Client: My target is a nucleocapsid protein, possibly just one domain: MSHIDRMQVELRDLTDKIVALDSFIGGSPIFPQLEFAQQELMVQQLDAMKAYQLILSARIDLAIETE

The starting antibody Fv is: VH: EVQLVQSGAEVKKPGSSVKVSCKASGGSKSIKDISWVRQAPGQGLEWMGAIISDDGGTNYAQKFQGRVTITADESTSTAYMELSSLRSEDTAVYYCARPNEYIGFLKYWGQGTLVTVSS VL: NFMLTQPHSVSESPGKTVTISCTRSSGSLGSSGVQWYQQRPGSAPTTVIYEMYIRPSGVPDRFSGSIDSSSNSASLTISGLKTEDEADYYCQSSDKGTVYLVFGGGTKLTVL

Structure prediction before any mutation:
């Protein structure tokens, strides 16, 4: 498995985790019952994961273009 | 800056076959992975099949199984899609596109090849 | 096998926001990824969103993707609508991994 292949698997795995957290925040009846500080940190965590997703996708594009 | 350049438009009679080529140029010239999508006039996009070397070769949509053959020639950086037993319903623009085996994503598309099937 | 259902057409005025839905008939949309393509007349499709959320380089930040797992649907949202956004839009997901692709029926966006 090439380095580019490993990055693409990483992106797919990261996207699955982003969707899971996004779905919990948006749809779980448990989320609004958490302490407000925990709710805020989970929203910040989602934002950080999406930033990671975008950067990883750009790194994949660069690696492909320089092959 | 990968570019996919397809062969020119074709007019075919019912019952014949067509073979459309797709040449990779620019960035990565590898053609080991290619997907084919068609679009009939005024209609939506329809996936036909793909060749993905690491996933054991070719995969075809059920609708086209037995009529479509997708091949690739790495020495010329060119992929081919052959559709046999043509009918008037096969009149469409045929696109090649670069798939991603991990993401299910068609990032780079060819310009399209119009195939007209008429008697 | 599954289907992706989109509205046949949507319209909205320049400067406004439009949302195009894409609902998957069976199997989880969230685990399969969602791509959105824009197609102007006479042109090949181009990607505006992939992996639910990612805008490729060159796509304006007024394009965004979202997912609603409870309704098994994805949405493309275009804010600050411009006349150049008038096009056909297709959602796409995959069946059994990433090899077998399925497209939605397409949505014609008219900007009035």
């Amino acid at each position: 498995m090439s380095h580019i292949d490993r990055m693409q698997v990483e992106l797919r795995d990261l996207t699955d985790k982003i969707v899971a957290l996004d779905s919990f925040i948006g749809g779980s009846p448990i989320f609004p019952q958490l302490e407000f500080a925990q709710q805020e940190l989970m929203v910040q965590q989602l934002d950080a994961m999406k930033a990671y997703q975008l950067i990883l996708s750009a790194r994949i594009d660069l690696a492909i273009e320089t092959e | 800056e990968v570019q996919l350049v397809q062969s020119g438009a074709e007019v075919k009679k019912p019952g014949s076959s067509v073979k459309v080529s797709c040449k990779a140029s620019g960035g990565s010239k590898s053609i080991k992975d290619i997907s084919w999508v068609r679009q009939a006039p005024g209609q939506g996009l329809e996936w036909m099949g793909a060749i993905i070397s690491d996933d054991g070769g070719t995969n075809y949509a059920q609708k086209f199984q037995g009529r479509v053959t997708i091949t690739a020639d790495e020495s010329t950086s060119t992929a081919y899609m052959e559709l046999s037993s043509l009918r008037s319903e096969d009149t469409a623009v045929y696109y090649c596109a670069r798939p991603n085996e991990y993401i299910g994503f068609l990032k780079y598309w060819g310009q399209g090849t119009l195939v007209t099937v008429s008697s | 096998n599954f289907m992706l259902t989109q509205p046949h057409s949507v319209s909205e005025s320049p400067g406004k926001t439009v949302t195009i839905s894409c609902t998957r008939s069976s199997g989880s949309l969230g685990s399969s990824g969602v791509q959105w393509y824009q197609q102007r007349p006479g042109s090949a499709p181009t990607t505006v969103i992939y992996e639910m959320y990612i805008r490729p380089s060159g796509v304006p930040d007024r394009f965004s993707g979202s997912i609603d797992s409870s309704s098994n649907s994805a949405s493309l949202t275009i804010s600050g609508l411009k006349t150049e956004d008038e096009a056909d839009y297709y959602c796409q997901s995959s069946d059994k991994g990433t090899v077998y692709l399925v497209f939605g029926g397409g949505t014609k966006l008219t900007v009035l």

How does it sit?

Consultant: Against a mostly helical surface. All structures and binding effects here are computed, not measured. Numbering each chain sequentially, heavy-chain CDR-H3 covers target Asp5 to Arg12 and reaches Asp61. In light-chain CDR-L2, Glu51 pairs with target Arg12, Tyr53 hydrogen-bonds to target Asp22, and Met52 and Ile54 rest on target Val19 and Leu11, respectively.

Client: Does it bind better with heavy-chain Asn100Ser and light-chain Gly33Asn and Tyr50Ala?

Consultant: No, far worse, by prediction. Heavy-chain Asn100 hydrogen-bonds to target Gln8, which serine may not reach, but no reliable pose emerges to show the cause.

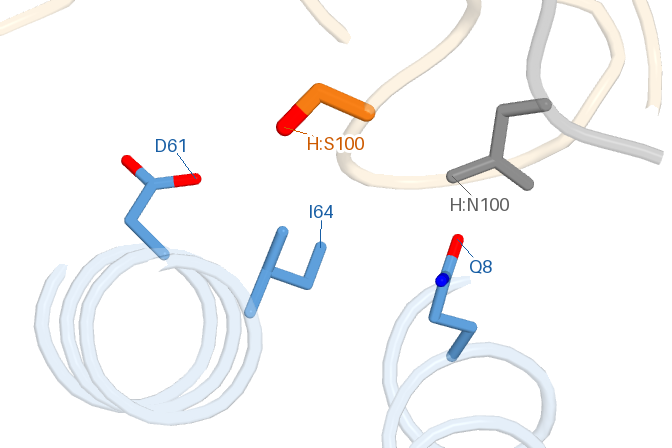
Heavy-chain Asn100Ser overlaid near target Gln8, Asp61 and Ile64, with the old side chain gray, the new orange and target residues blue. Here and below, any dashes link polar atoms that lie close in one sampled model; a bond that most other predictions lack is treated as absent in the text.

Client: How does binding shift, if at all, with heavy-chain Asn100Tyr and Lys107Arg and light-chain Ile54Leu?

Consultant: It is predicted to shift upward, making this the parent, the design later steps build on. Heavy-chain Tyr100 spans target Gln8, Ile60 and Ile64 and hydrogen-bonds to Asp61, whose salt bridge heavy-chain Arg107 preserves. Light-chain Leu54 trades target Ser57 for target Leu54. Covering hydrophobic surface with a ring plausibly helps, though no mutation is isolated.

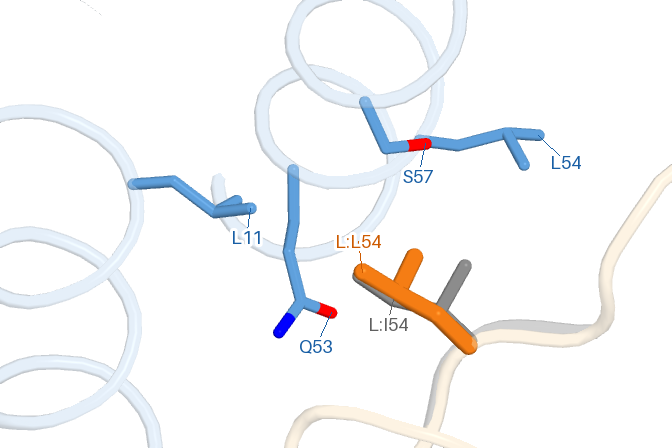
Light-chain Ile54Leu beside target Leu11, Gln53, Leu54 and Ser57.

Client: Is the effect of light-chain Met52Tyr and Leu54Ile on affinity positive, negative, or null?

Consultant: Positive, as modelled, so this becomes the parent. Light-chain Tyr52 covers target Thr15 and Val19 as methionine does, perhaps more snugly, while the restored isoleucine regains target Ser57. Either could contribute.

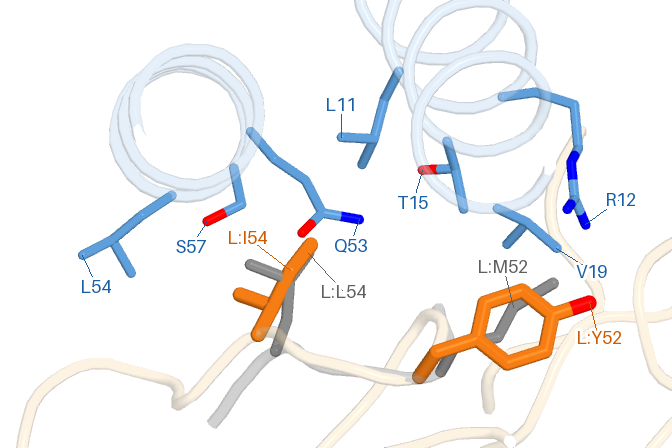
Light-chain Met52Tyr and Leu54Ile beside target Leu11, Thr15, Val19 and Ser57.

Client: Is binding better with heavy-chain Gly27Arg and light-chain Gly33Tyr and Glu51Lys?

Consultant: No, predicted far worse, with no dependable pose. Lysine replaces target Arg12's acidic partner, so repulsion is one possibility.

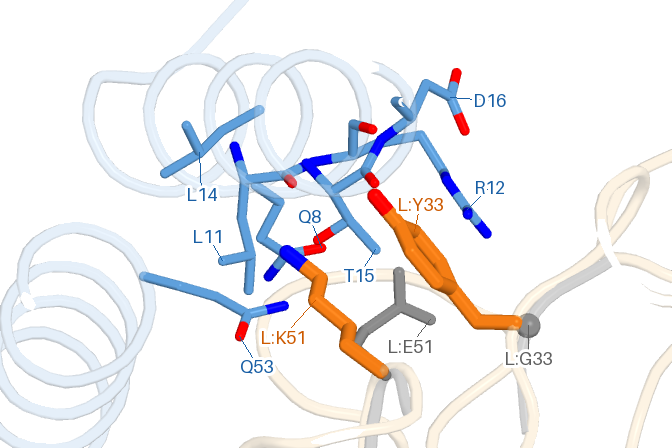
Light-chain Glu51Lys and Gly33Tyr overlaid near target Arg12 and Thr15.

Client: How does binding shift with heavy-chain Tyr102Phe and light-chain Glu51Phe and Arg55Lys?

Consultant: Sharply downward in the prediction. Light-chain Phe51 touches target Leu11 but cannot pair with Arg12. Heavy-chain Phe102 only grazes target Asp5, where tyrosine also covers Met1, Gln8 and Val9.

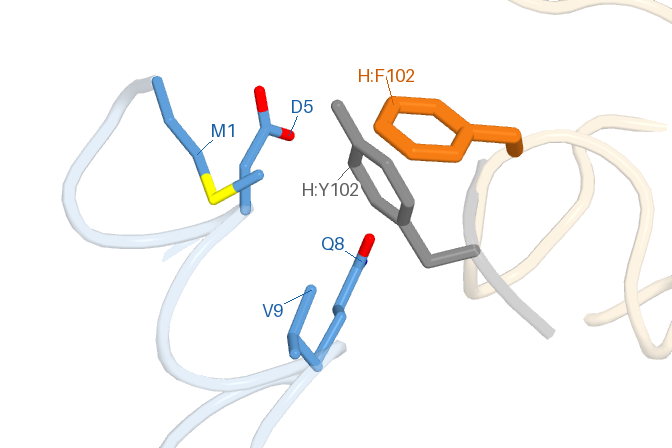
Heavy-chain Tyr102Phe beside target Met1, Asp5, Gln8 and Val9.

Client: What is the effect of heavy-chain Glu101Asn and Tyr102Lys and light-chain Ser31Trp?

Consultant: Negative, as computed. Both heavy-chain positions lose backbone hydrogen bonds to target Gln8, and the ring's packing disappears, apparently outweighing any relief from removing an acid near target Asp5. The tryptophan merely brushes target Arg12.

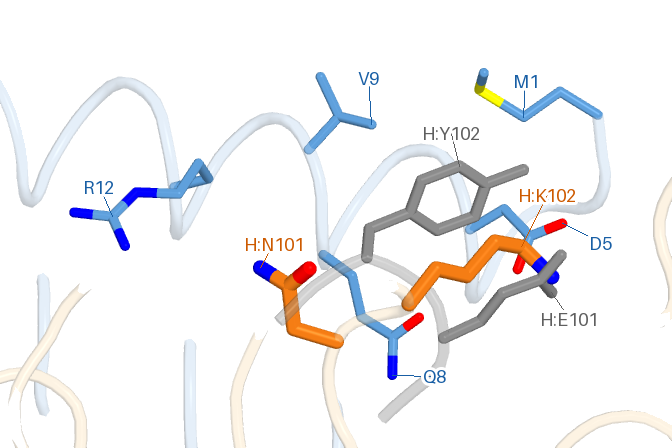
Heavy-chain Glu101Asn and Tyr102Lys beside target Asp5, Gln8 and Val9.

Client: Does it bind better with light-chain Glu51Thr, Tyr52Phe and Ile54Thr?

Consultant: No, predicted binding is much worse. Phenylalanine keeps tyrosine's contacts. Both threonines hydrogen-bond to target Gln53, seemingly poor compensation for losing the target's Arg12 salt bridge and Leu11 packing.

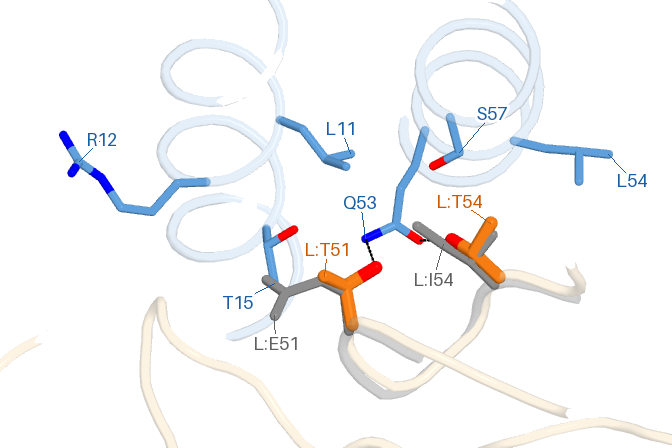
Light-chain Glu51Thr and Ile54Thr beside target Leu11, Arg12 and Gln53.

Client: Can you tell me how binding shifts with heavy-chain Tyr100Arg and Tyr102Phe and light-chain Tyr53Phe?

Consultant: It is expected to fall steeply. Arginine pairs with target Asp61, but the phenylalanines give up hydrogen bonds to target Gln8 and Asp22, and target Arg12 loses its salt bridge. Those losses may outweigh the gain.

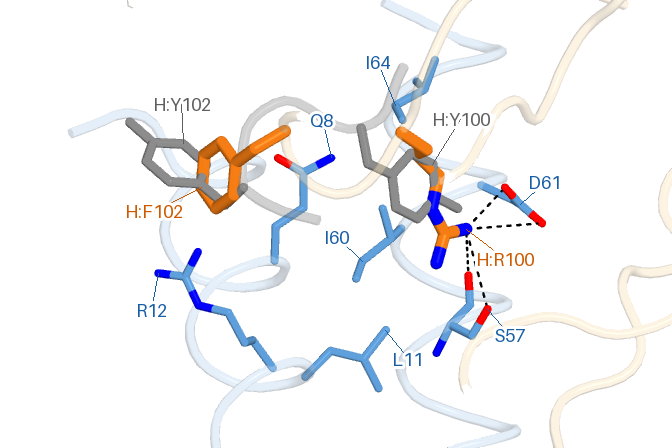
Heavy-chain Tyr100Arg and Tyr102Phe beside target Gln8, Ser57 and Asp61.

Client: Are heavy-chain Ile103Glu and light-chain Gly33Val and Tyr52Arg positive, negative, or null?

Consultant: Strongly negative, by prediction. Charges replace side chains lying against target Leu11 and Val19, probably a poor match for hydrophobic surface, though the new pose is uncertain.

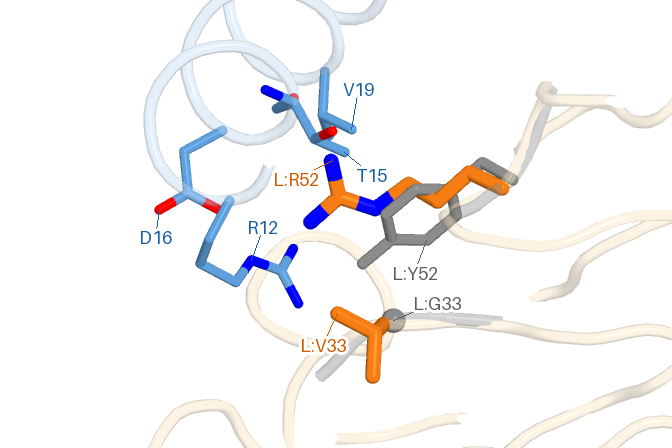
Light-chain Tyr52Arg and Gly33Val overlaid near target Arg12 and Val19.

Client: Is binding better with heavy-chain Ile31Asn and Gly57Ser?

Consultant: No, predicted about the same, so the parent stays. Neither position steadily touches the target, before or after. The salt bridge to target Arg12 also disappears, suggesting its loss alone need not be costly.

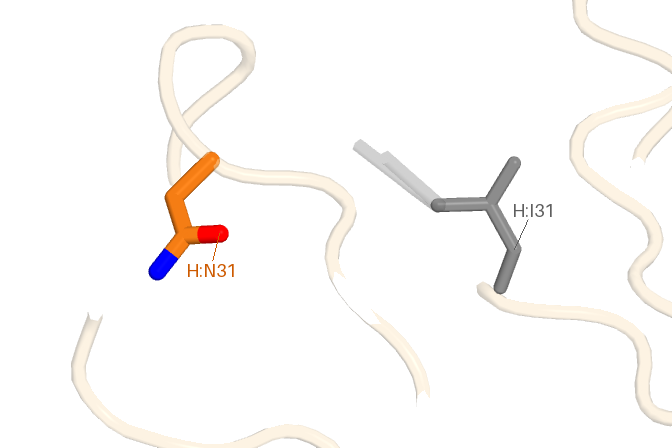
Heavy-chain Ile31Asn in an overlay, with no target residue close enough to draw.

Client: How does binding shift with heavy-chain Glu101Lys and light-chain Tyr53Ile?

Consultant: Far downward, as modelled. The parent's tyrosine lies against target Ile18 and Lys50 and hydrogen-bonds to Asp22. Isoleucine lacks both ring and hydroxyl, but without a trustworthy pose the cause stays open.

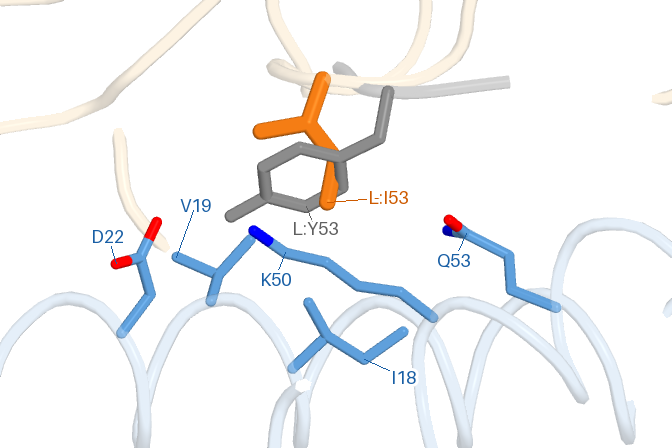
Light-chain Tyr53Ile beside target Ile18, Asp22 and Lys50.

Client: What effect do heavy-chain Tyr100Ser and light-chain Glu51Thr have?

Consultant: A strongly negative predicted one. Serine keeps the hydrogen bond to target Asp61 but leaves Gln8, Ile60 and Ile64, suggesting the ring matters. Threonine also forfeits the pairing with target Arg12.

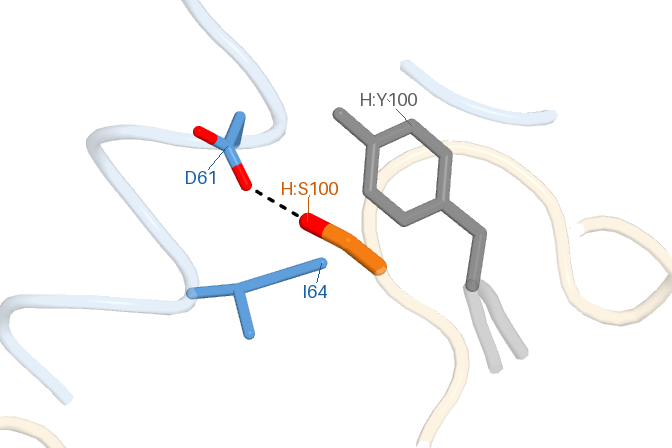
Heavy-chain Tyr100Ser overlaid near target Asp61 and Ile64.

Client: Does it bind better with heavy-chain Glu101Tyr and light-chain Tyr52Phe and Tyr53Ser?

Consultant: No, computed binding is far worse. Phenylalanine preserves its position's contacts, but serine, presumably too short, loses target Ile18, Asp22 and Lys50. Heavy-chain Tyr101 only skims target Gln8, losing the backbone hydrogen bond.

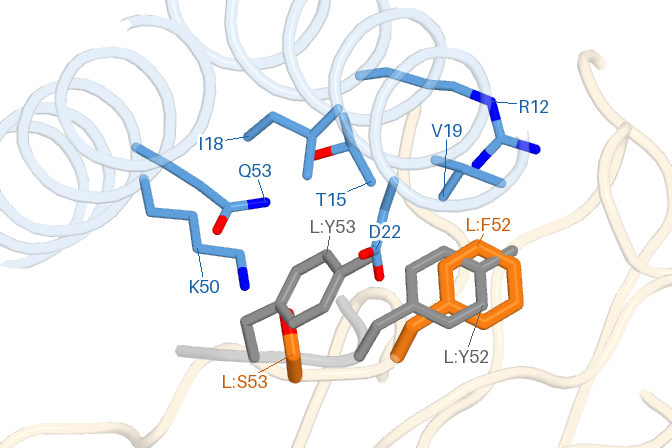
Light-chain Tyr52Phe and Tyr53Ser beside target Ile18, Val19, Asp22 and Lys50.

Client: Does binding shift with heavy-chain Tyr102His and light-chain Glu51Asp and Tyr53Arg?

Consultant: It is predicted to drop sharply, and no convincing pose forms. Two well-packed tyrosines go, and the shorter acid may reach target Arg12 poorly.

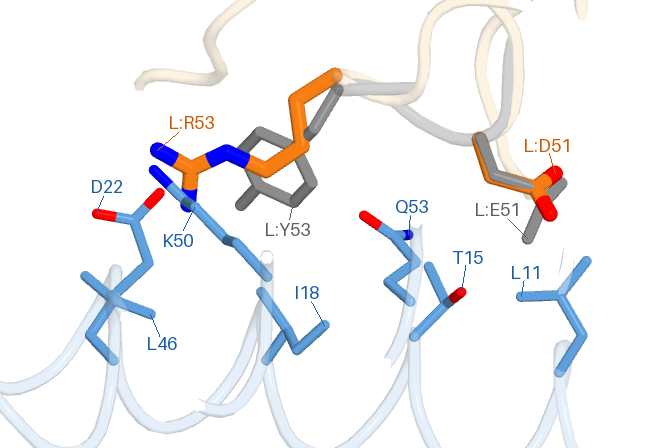
Light-chain Glu51Asp and Tyr53Arg overlaid near target Thr15, Asp22 and Lys50.

Client: Are heavy-chain Arg98Gln and Tyr102Phe and light-chain Tyr53Ala positive, negative, or null?

Consultant: Strongly negative, as modelled, with the pose unresolved. The parent's arginine hardly touches target Ile64, so the tyrosine mutations seem likelier causes; alanine offers target Asp22 no hydroxyl.

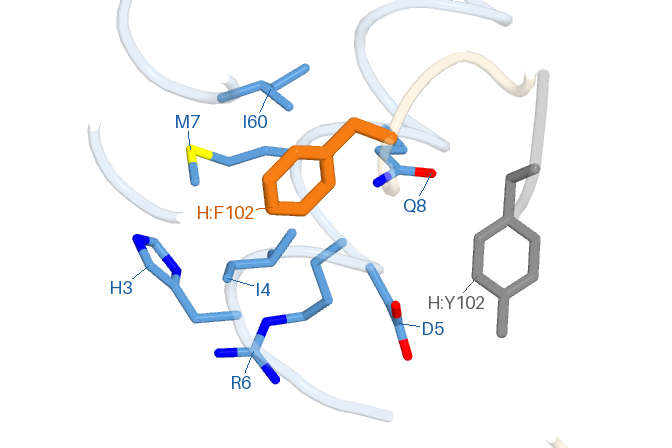
Heavy-chain Tyr102Phe overlaid near target Asp5 and Gln8.

Client: Is binding better with heavy-chain Ile31Asn, Pro99Leu and Glu101Lys?

Consultant: Yes, predicted better, and this becomes the parent. Heavy-chain Lys101 turns like-charge proximity to target Asp5 into a salt bridge. Heavy-chain Asn31 now hydrogen-bonds to that aspartate and touches target Ile4 and Ile64. Leucine makes no steady contact but may reshape the loop. The other two mutations appear in earlier steps without gains, so context probably matters.

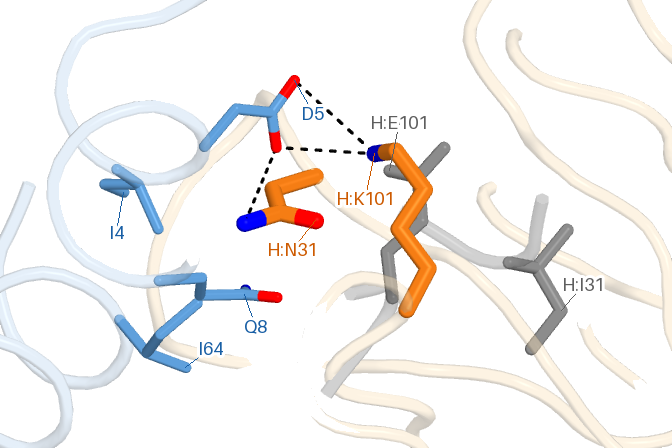
Heavy-chain Ile31Asn and Glu101Lys beside target Ile4, Asp5, Gln8 and Ile64.

Client: How does binding shift with light-chain Gly33Ala, Tyr53Phe and Ile54Thr?

Consultant: Downward, by prediction. Phenylalanine keeps the packing but loses the hydrogen bond to target Asp22. Threonine bonds to target Gln53 yet leaves Leu11 and Ser57. Either loss could matter; alanine, like glycine, just grazes target Arg12.

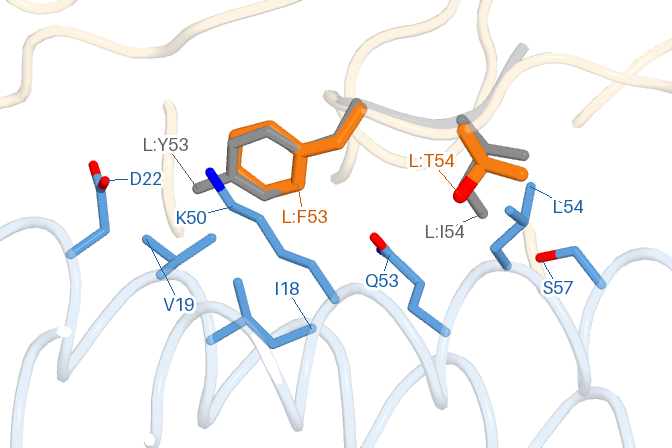
Light-chain Tyr53Phe and Ile54Thr beside target Asp22, Gln53 and Ser57.

Client: Which design comes out best?

Consultant: This one, predicted to bind far better than the start: VH: EVQLVQSGAEVKKPGSSVKVSCKASGGSKSNKDISWVRQAPGQGLEWMGAIISDDGGTNYAQKFQGRVTITADESTSTAYMELSSLRSEDTAVYYCARLYKYIGFLRYWGQGTLVTVSS VL: NFMLTQPHSVSESPGKTVTISCTRSSGSLGSSGVQWYQQRPGSAPTTVIYEYYIRPSGVPDRFSGSIDSSSNSASLTISGLKTEDEADYYCQSSDKGTVYLVFGGGTKLTVL

It carries heavy-chain Ile31Asn, Pro99Leu, Asn100Tyr, Glu101Lys and Lys107Arg, plus light-chain Met52Tyr, and its interface is confidently modelled.

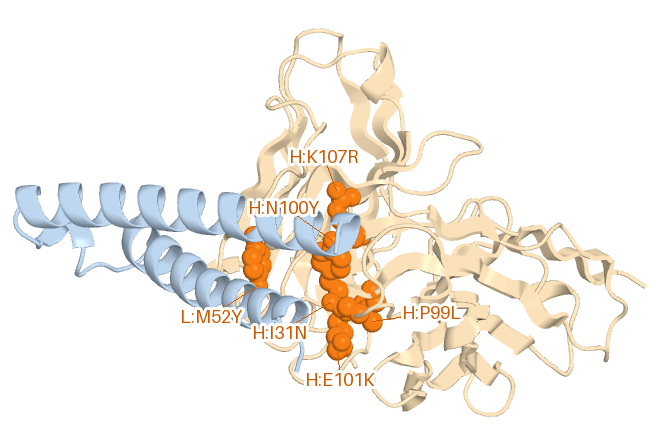
The final complex, target pale blue and binder pale orange, with side chains differing from the start as orange spheres.

Client: What does this target want from a binder?

Consultant: The predictions favor tyrosines that both pack and hydrogen-bond: heavy-chain Tyr100 at target Ile60, Asp61 and Ile64, heavy-chain Tyr102 around target Gln8, and light-chain Tyr53 at target Ile18 and Asp22.

They also favor complementary charges: heavy-chain Lys101 and Arg107 facing target Asp5 and Asp61, and light-chain Glu51 facing target Arg12. Heavy-chain Asn31 gives target Asp5 another polar partner. Heavy-chain Ile103 and light-chain Ile54 provide hydrophobic cover for target Leu11, as the ring of light-chain Tyr52 does for target Val19.

They disfavor shrinking those hydrogen-bonding tyrosines, removing their hydroxyls, replacing light-chain Glu51, or putting polar side chains on the hydrophobic patches. Because every step combines mutations, each position's preference remains an inference.